# Shaping a minibinder against YjcF

A tryptophan on a loop stands out at the binding site of the target, the putative N-acetyltransferase YjcF. It lies beside an alanine-rich helix, and a 65-residue minibinder lays two helices across this surface.

Target sequence: MLTIDVAENLADRAAVFAIRGAVFVAEQRVPIAEEWDARDLDAEHLLARTDGVPTGTGRLVVEGVRGLLGRLAVLPEARGTGAGAALVRAIEERARKLGLGEMELHAQTHALGFYERLGYTARGEEFLDAGIAHLDMRKPLD

Starting binder sequence: MTERELLEDFLDKLTEFFIEQDKVIAELERQGYSEAEVDRINMAQVAKASAKIHREVLEKEKAQQ

Predicted complex (target, then binder):
Amino acid sequence: MLTIDVAENLADRAAVFAIRGAVFVAEQRVPIAEEWDARDLDAEHLLARTDGVPTGTGRLVVEGVRGLLGRLAVLPEARGTGAGAALVRAIEERARKLGLGEMELHAQTHALGFYERLGYTARGEEFLDAGIAHLDMRKPLD
Amino acid sequence: MTERELLEDFLDKLTEFFIEQDKVIAELERQGYSEAEVDRINMAQVAKASAKIHREVLEKEKAQQ
């Protein structure tokens, strides 16, 4: 059973960062110095559990009336189950609850289709982040 | 210790783990392991370390009560 909650206590926040470390640092080889950032201590972090076990996470940073979605990560054993899409929807629901009017994210270009199916629209030009091509994508929240 | 300080300490330990894990990965690659085998070994070791660190966080949180 898949559950998604805001990570508010120390243990849940630790699980968030452990999952990000496993996916971004270990699997994707993102430099550890680039993975944690100043926003992490004050951002909203969502934690997905599969059968009670932490398996996924995503981050919401509030910027004015916009929510910036980032750090979306699902452990390999929970991929192909819809957990990534569920995390995005839960972050959007959290953003609506906070009164935000729009979502923003920076998608790696290979993931454009995933976010397009969730209602996001690419805008602007490609840019490099950590040597990887990205696009800014936005979705209005009604 | 505050919860913020405990989280910062946890992130420091996690950082130290991944710095050392880079060395482990580099050694496996030098020994000629395939990309798939390196990924399998790495992910197994990360899972084990994550479980250990999670247990330590739970014990520290309990000790703060």

All structures and binding effects described here are computed predictions rather than measurements. Each design makes one swap in the reference, meaning the best binder so far.

## 1. Position 10, methionine

Q: What does methionine do in place of Phe10, in the binder's first helix?

A: It is predicted to diminish binding. Phe10 rests against target Ala14, and its flat ring may cover that small residue better than a flexible chain can. The methionine design has no reliable modelled pose to confirm this.

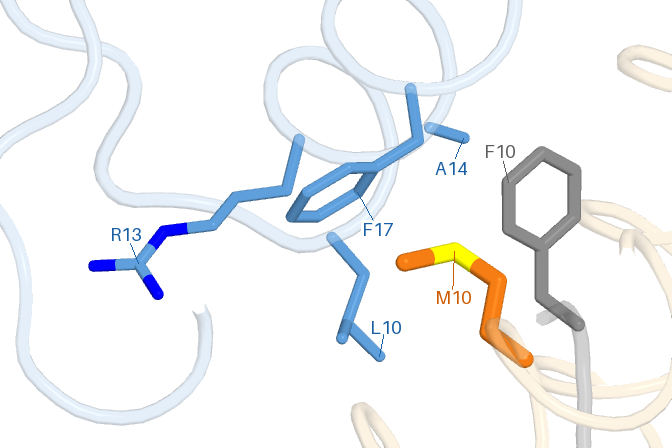
Methionine (orange) in place of binder Phe10 (gray), with target Leu10, Arg13, Ala14 and Phe17 in blue. Dashes in these pictures mark polar contacts in a single prediction; the text counts only contacts that most of the models share.

## 2. Position 14, alanine

Q: How does alanine fare in place of the binder's Leu14, one turn further along?

A: The design ranks worse. Leu14 touches the aromatic side chains of target Phe17 and Trp36. Alanine is probably too short to reach them, although the new complex cannot be modelled with confidence.

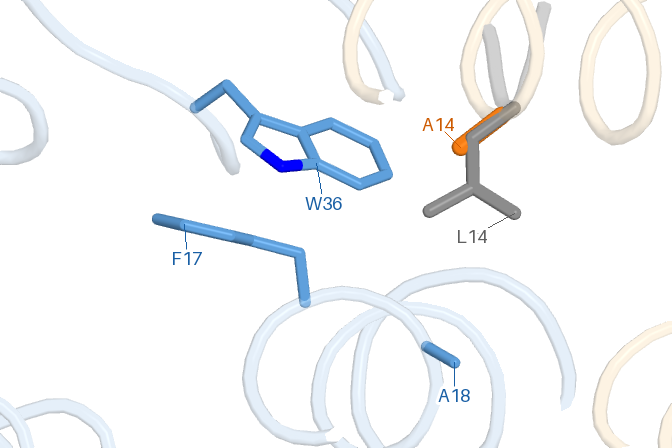
Alanine in place of binder Leu14, beside target Phe17, Ala18 and Trp36.

## 3. Position 15, alanine

Q: What about alanine in place of Thr15, on the same binder helix?

A: The predicted effect is negative. Thr15 lies against target Ile32 and forms a hydrogen bond with target Trp36. No dependable pose emerges for alanine, but it lacks the hydroxyl needed for that bond, which may explain the loss.

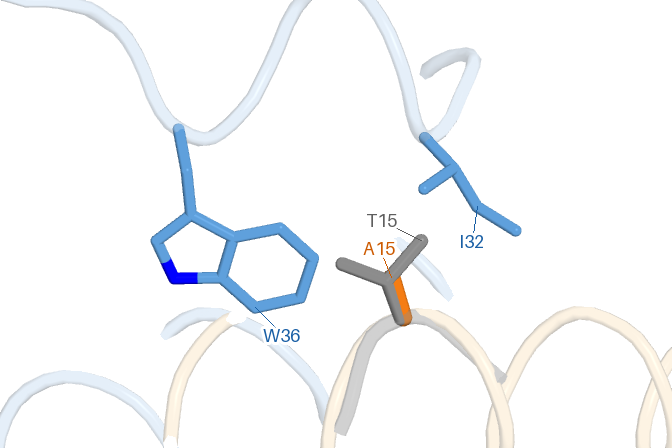
Alanine in place of binder Thr15, near target Ile32 and Trp36.

## 4. Position 15, leucine

Q: And leucine in place of the binder's Thr15?

A: This swap is expected to reduce affinity. Leucine offers more nonpolar surface to target Ile32, yet its side chain cannot hydrogen-bond to target Trp36. Its placement is uncertain, but the result suggests that added bulk does not make up for the hydroxyl.

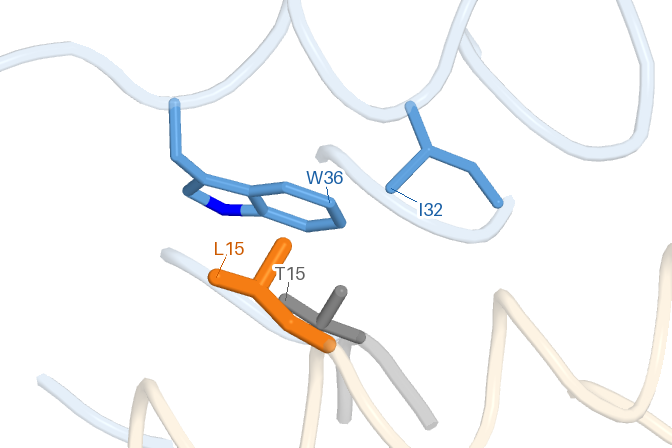
Leucine in place of binder Thr15, with target Ile32 and Trp36.

## 5. Position 14, histidine

Q: What happens with histidine in place of the binder's Leu14?

A: Histidine is predicted to impair binding, so the starting binder remains the reference. Its contacts are unresolved, but a polar ring plausibly suits target Phe17 and Trp36 less well than leucine does. Taken with alanine, this points to a need for both reach and hydrophobicity.

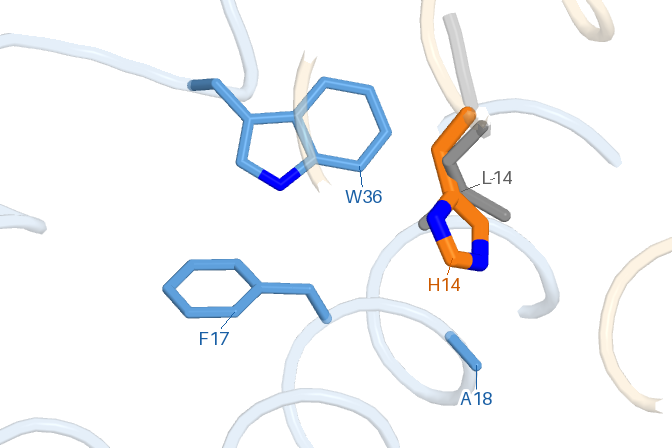
Histidine in place of binder Leu14, alongside target Phe17, Ala18 and Trp36.

## 6. Position 58, isoleucine

Q: How does isoleucine fare in place of Leu58, in the binder's second helix?

A: It is predicted to boost binding greatly, and this design becomes the reference. Both side chains touch target Ala11, so the contacts do not explain the gain. Isoleucine branches closer to the backbone and may simply fit the surface more closely.

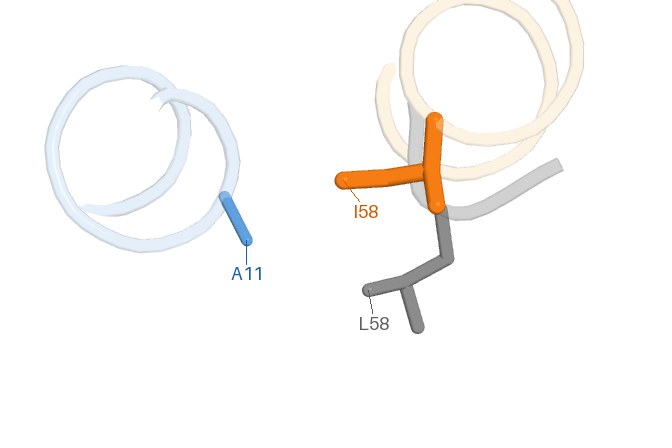
Isoleucine in place of binder Leu58, next to target Ala11.

## 7. Position 11, isoleucine

Q: What follows from isoleucine in place of Leu11, in the binder's first helix?

A: The design ranks far better and takes over as the reference, carrying both isoleucines. Ile11 meets target Phe17 and Trp36 just as leucine does, while binder Leu7 gains contact with target Ala14. The different branching may let the helix settle more snugly against the aromatic patch.

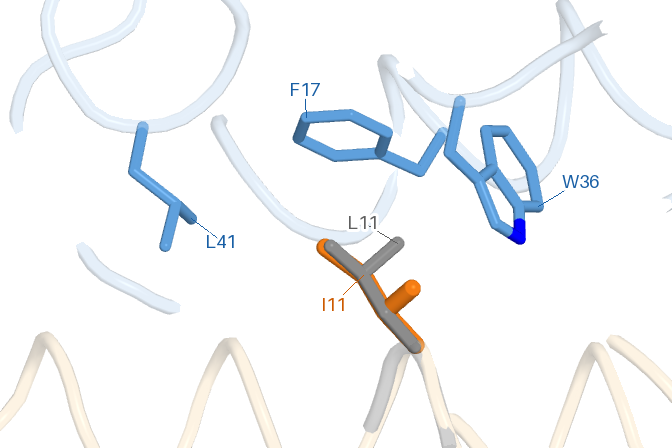
Isoleucine in place of binder Leu11, with target Phe17, Trp36 and Leu41.

## 8. Position 11, alanine

Q: What does alanine do in place of the binder's Ile11?

A: The predicted effect is strongly negative, and Ile11 stays. Isoleucine spans target Phe17 and Trp36, whereas a lone methyl group would probably leave a gap against those rings. The alanine design cannot be placed reliably on the target.

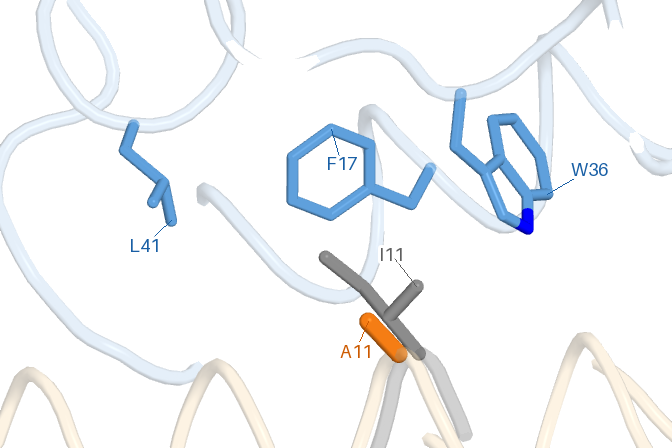
Alanine in place of binder Ile11, near target Phe17, Trp36 and Leu41.

## 9. Position 58, alanine

Q: How about alanine in place of the binder's Ile58?

A: This is expected to reduce affinity sharply. In the current reference, Ile58 reaches target Leu10 as well as Ala11. Shortening it likely gives up that nonpolar packing, though there is no trustworthy pose to inspect.

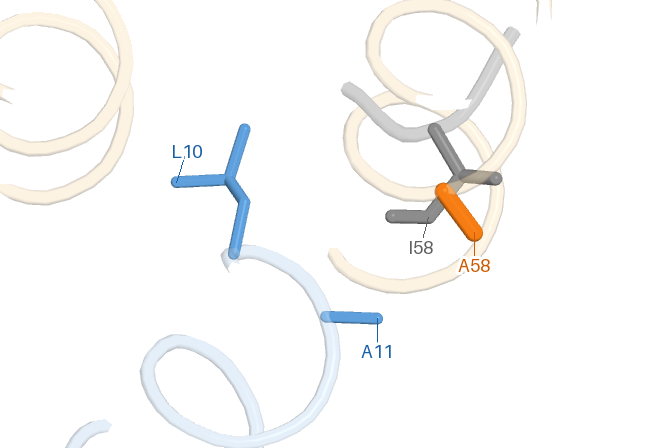
Alanine in place of binder Ile58, beside target Leu10 and Ala11.

## 10. Position 54, glutamine

Q: What happens with glutamine in place of His54, in the binder's second helix?

A: The swap is expected to enhance affinity and joins the reference. His54 touches target Ala11 and Ala14 and hydrogen-bonds to the Ala11 backbone, while Gln54 lies against target Ala18 instead. Binder Leu7 also loses target Ala14, and binder Ile58 loses target Leu10. These changes do not readily explain a gain, though flexible glutamine may sit more comfortably along the alanine-rich helix.

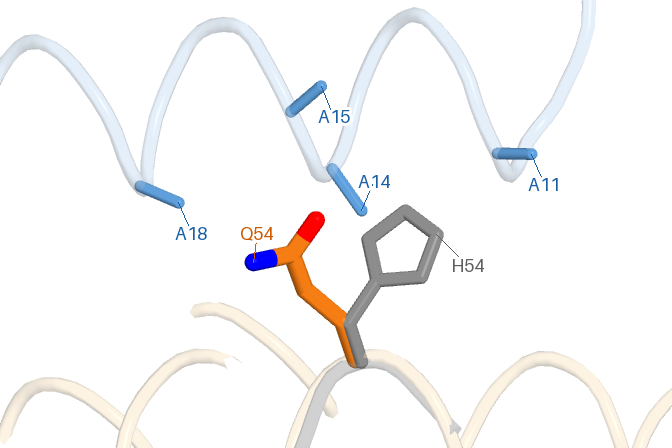
Glutamine in place of binder His54, with target Ala11, Ala14, Ala15 and Ala18.

## 11. Position 11, phenylalanine

Q: How does phenylalanine fare in place of the binder's Ile11?

A: It ranks far worse. The ring keeps contact with target Phe17 but trades target Trp36 for Leu41, and binder Gln54 parts from target Ala18. With alanine also poor and leucine behind isoleucine, this position appears to select for shape as well as hydrophobicity.

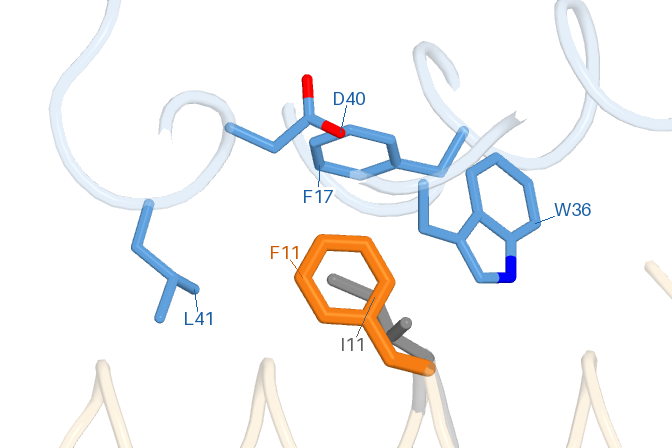
Phenylalanine in place of binder Ile11, among target Phe17, Trp36, Asp40 and Leu41.

## 12. Position 19, glutamate

Q: What does glutamate do in place of Ile19, in the binder's first helix?

A: Predicted binding is essentially unchanged, and the reference keeps Ile19. Either side chain only grazes target Ile32. The position seems peripheral enough to accept a charge without benefit or penalty.

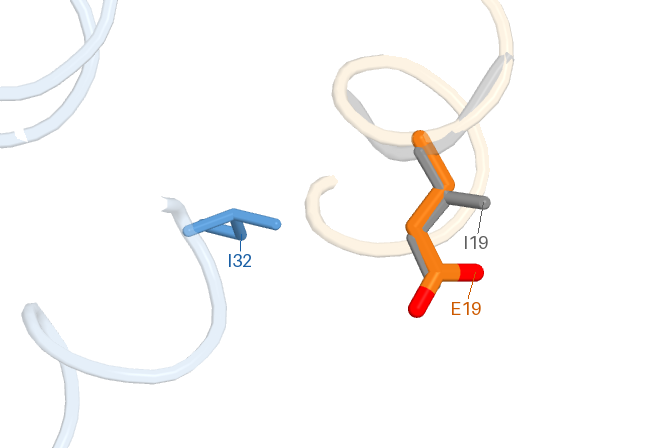
Glutamate in place of binder Ile19, near target Ile32.

## 13. Position 15, phenylalanine

Q: What about phenylalanine in place of the binder's Thr15?

A: It is predicted to impair binding severely. The ring touches target Ile32, Ala33 and Trp36, and binder Phe18 now reaches that tryptophan too, but the hydrogen bond is gone. Alanine, leucine and phenylalanine all lack threonine's hydroxyl, suggesting that this polar link matters more than extra packing.

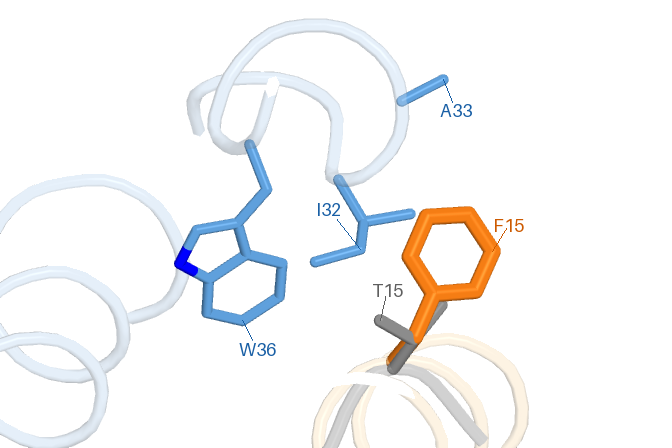
Phenylalanine in place of binder Thr15, with target Ile32, Ala33 and Trp36.

## 14. Position 7, glutamine

Q: What follows from glutamine in place of Leu7, early in the binder's first helix?

A: The swap is predicted to diminish binding greatly. Leu7 nestles among target Leu10, Arg13, Phe17 and Leu41. The new pose is uncertain, but burying an amide in these largely nonpolar surroundings would probably cost it favorable interactions with water.

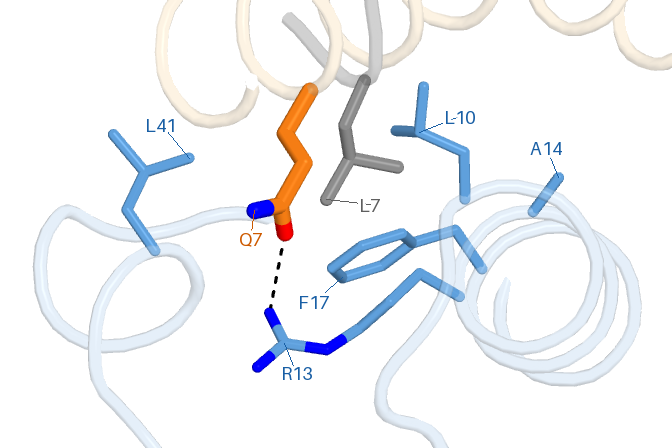
Glutamine in place of binder Leu7, among target Leu10, Arg13, Phe17 and Leu41.

## 15. Position 8, arginine

Q: How does arginine fare in place of Glu8, the next binder residue?

A: The design ranks about the same, so Glu8 stays. Glutamate rests against target Leu41, which arginine merely brushes. Neither forms a salt bridge with the target, which may be why reversing the charge matters so little.

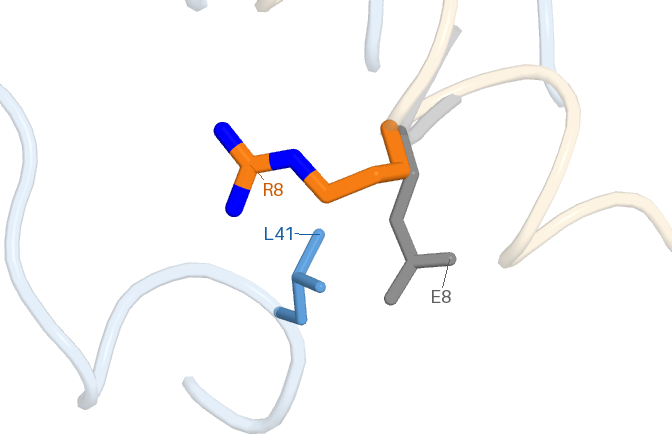
Arginine in place of binder Glu8, beside target Leu41.

## 16. Position 7, valine

Q: What does valine do in place of the binder's Leu7?

A: Its predicted effect is negative. Valine retains target Arg13 and Phe17 but no longer reaches target Leu10 or Leu41. Binder Phe10 picks up target Phe17, while binder Gln54 loses target Ala18. Together with glutamine, this suggests that the pocket needs leucine's length and its nonpolar character.

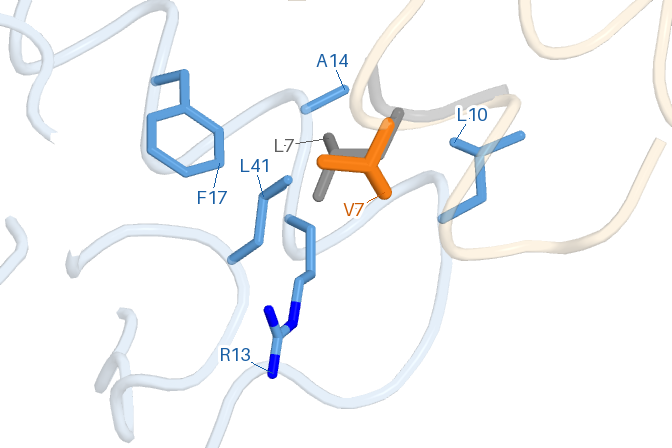
Valine in place of binder Leu7, with target Leu10, Arg13, Phe17 and Leu41.

## 17. Position 10, tyrosine

Q: What happens with tyrosine in place of the binder's Phe10?

A: The design ranks worse, and the reference stands. Tyrosine still covers target Ala14 and adds a hydrogen bond to its backbone, while binder Leu14 gains target Phe17. On the second helix, binder Met43 shifts from target Ala26 and Glu27 to Ala22 and Pro76, and binder Val46 loses target Ala26. Accommodating the hydroxyl may cost more elsewhere than the new bond returns.

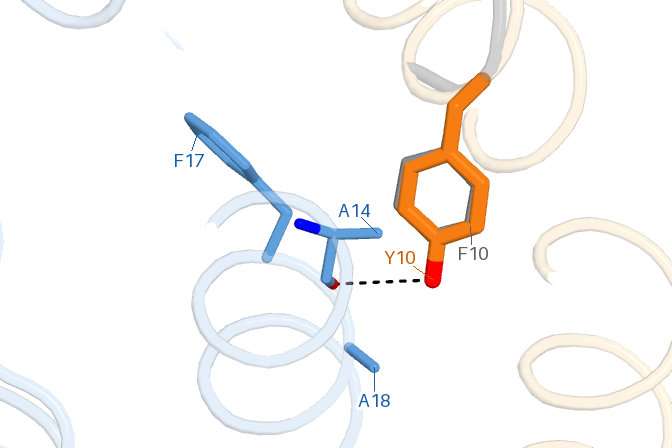
Tyrosine in place of binder Phe10, near target Ala14, Phe17 and Ala18.

## What the predictions favor

The best binder overall is design 10, with isoleucine in place of Leu11 and Leu58, and glutamine in place of His54. It ranks far better than the start, and its interface is modelled with confidence.

Final binder sequence: MTERELLEDFIDKLTEFFIEQDKVIAELERQGYSEAEVDRINMAQVAKASAKIQREVIEKEKAQQ

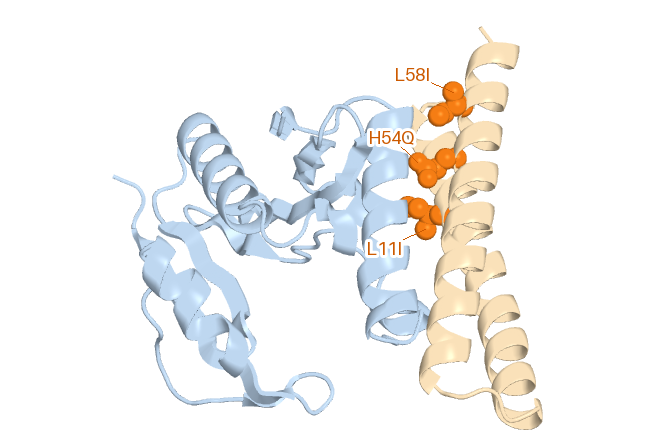
The final complex, with the target pale blue, the binder pale orange and the side chains that differ from the start as orange spheres.

Against YjcF, the predictions favor a closely fitted nonpolar face on the binder's first helix. Leucine at position 7 spans the pocket between target Leu10 and Leu41, and phenylalanine at 10 covers target Ala14. Isoleucine at 11 meets target Phe17 and Trp36, leucine at 14 adds packing against that tryptophan, and threonine at 15 hydrogen-bonds to it.

On the second helix, they favor glutamine at 54 over target Ala18 and isoleucine at 58 over target Ala11. The modelled interface also includes packing by binder Phe18, Met43 and Val46, and salt bridges from binder Arg4 to target Asp42 and from binder Glu29 and Asp39 to target Arg29, although no swap tests these.

Binder positions 8 and 19 tolerate the charge changes tried. The predictions argue against shrinking the side chains at 7, 11, 14 or 58, making 7 or 14 polar, putting phenylalanine at 11, exchanging Phe10 for methionine or tyrosine, and trading the hydroxyl at 15 for a nonpolar side chain.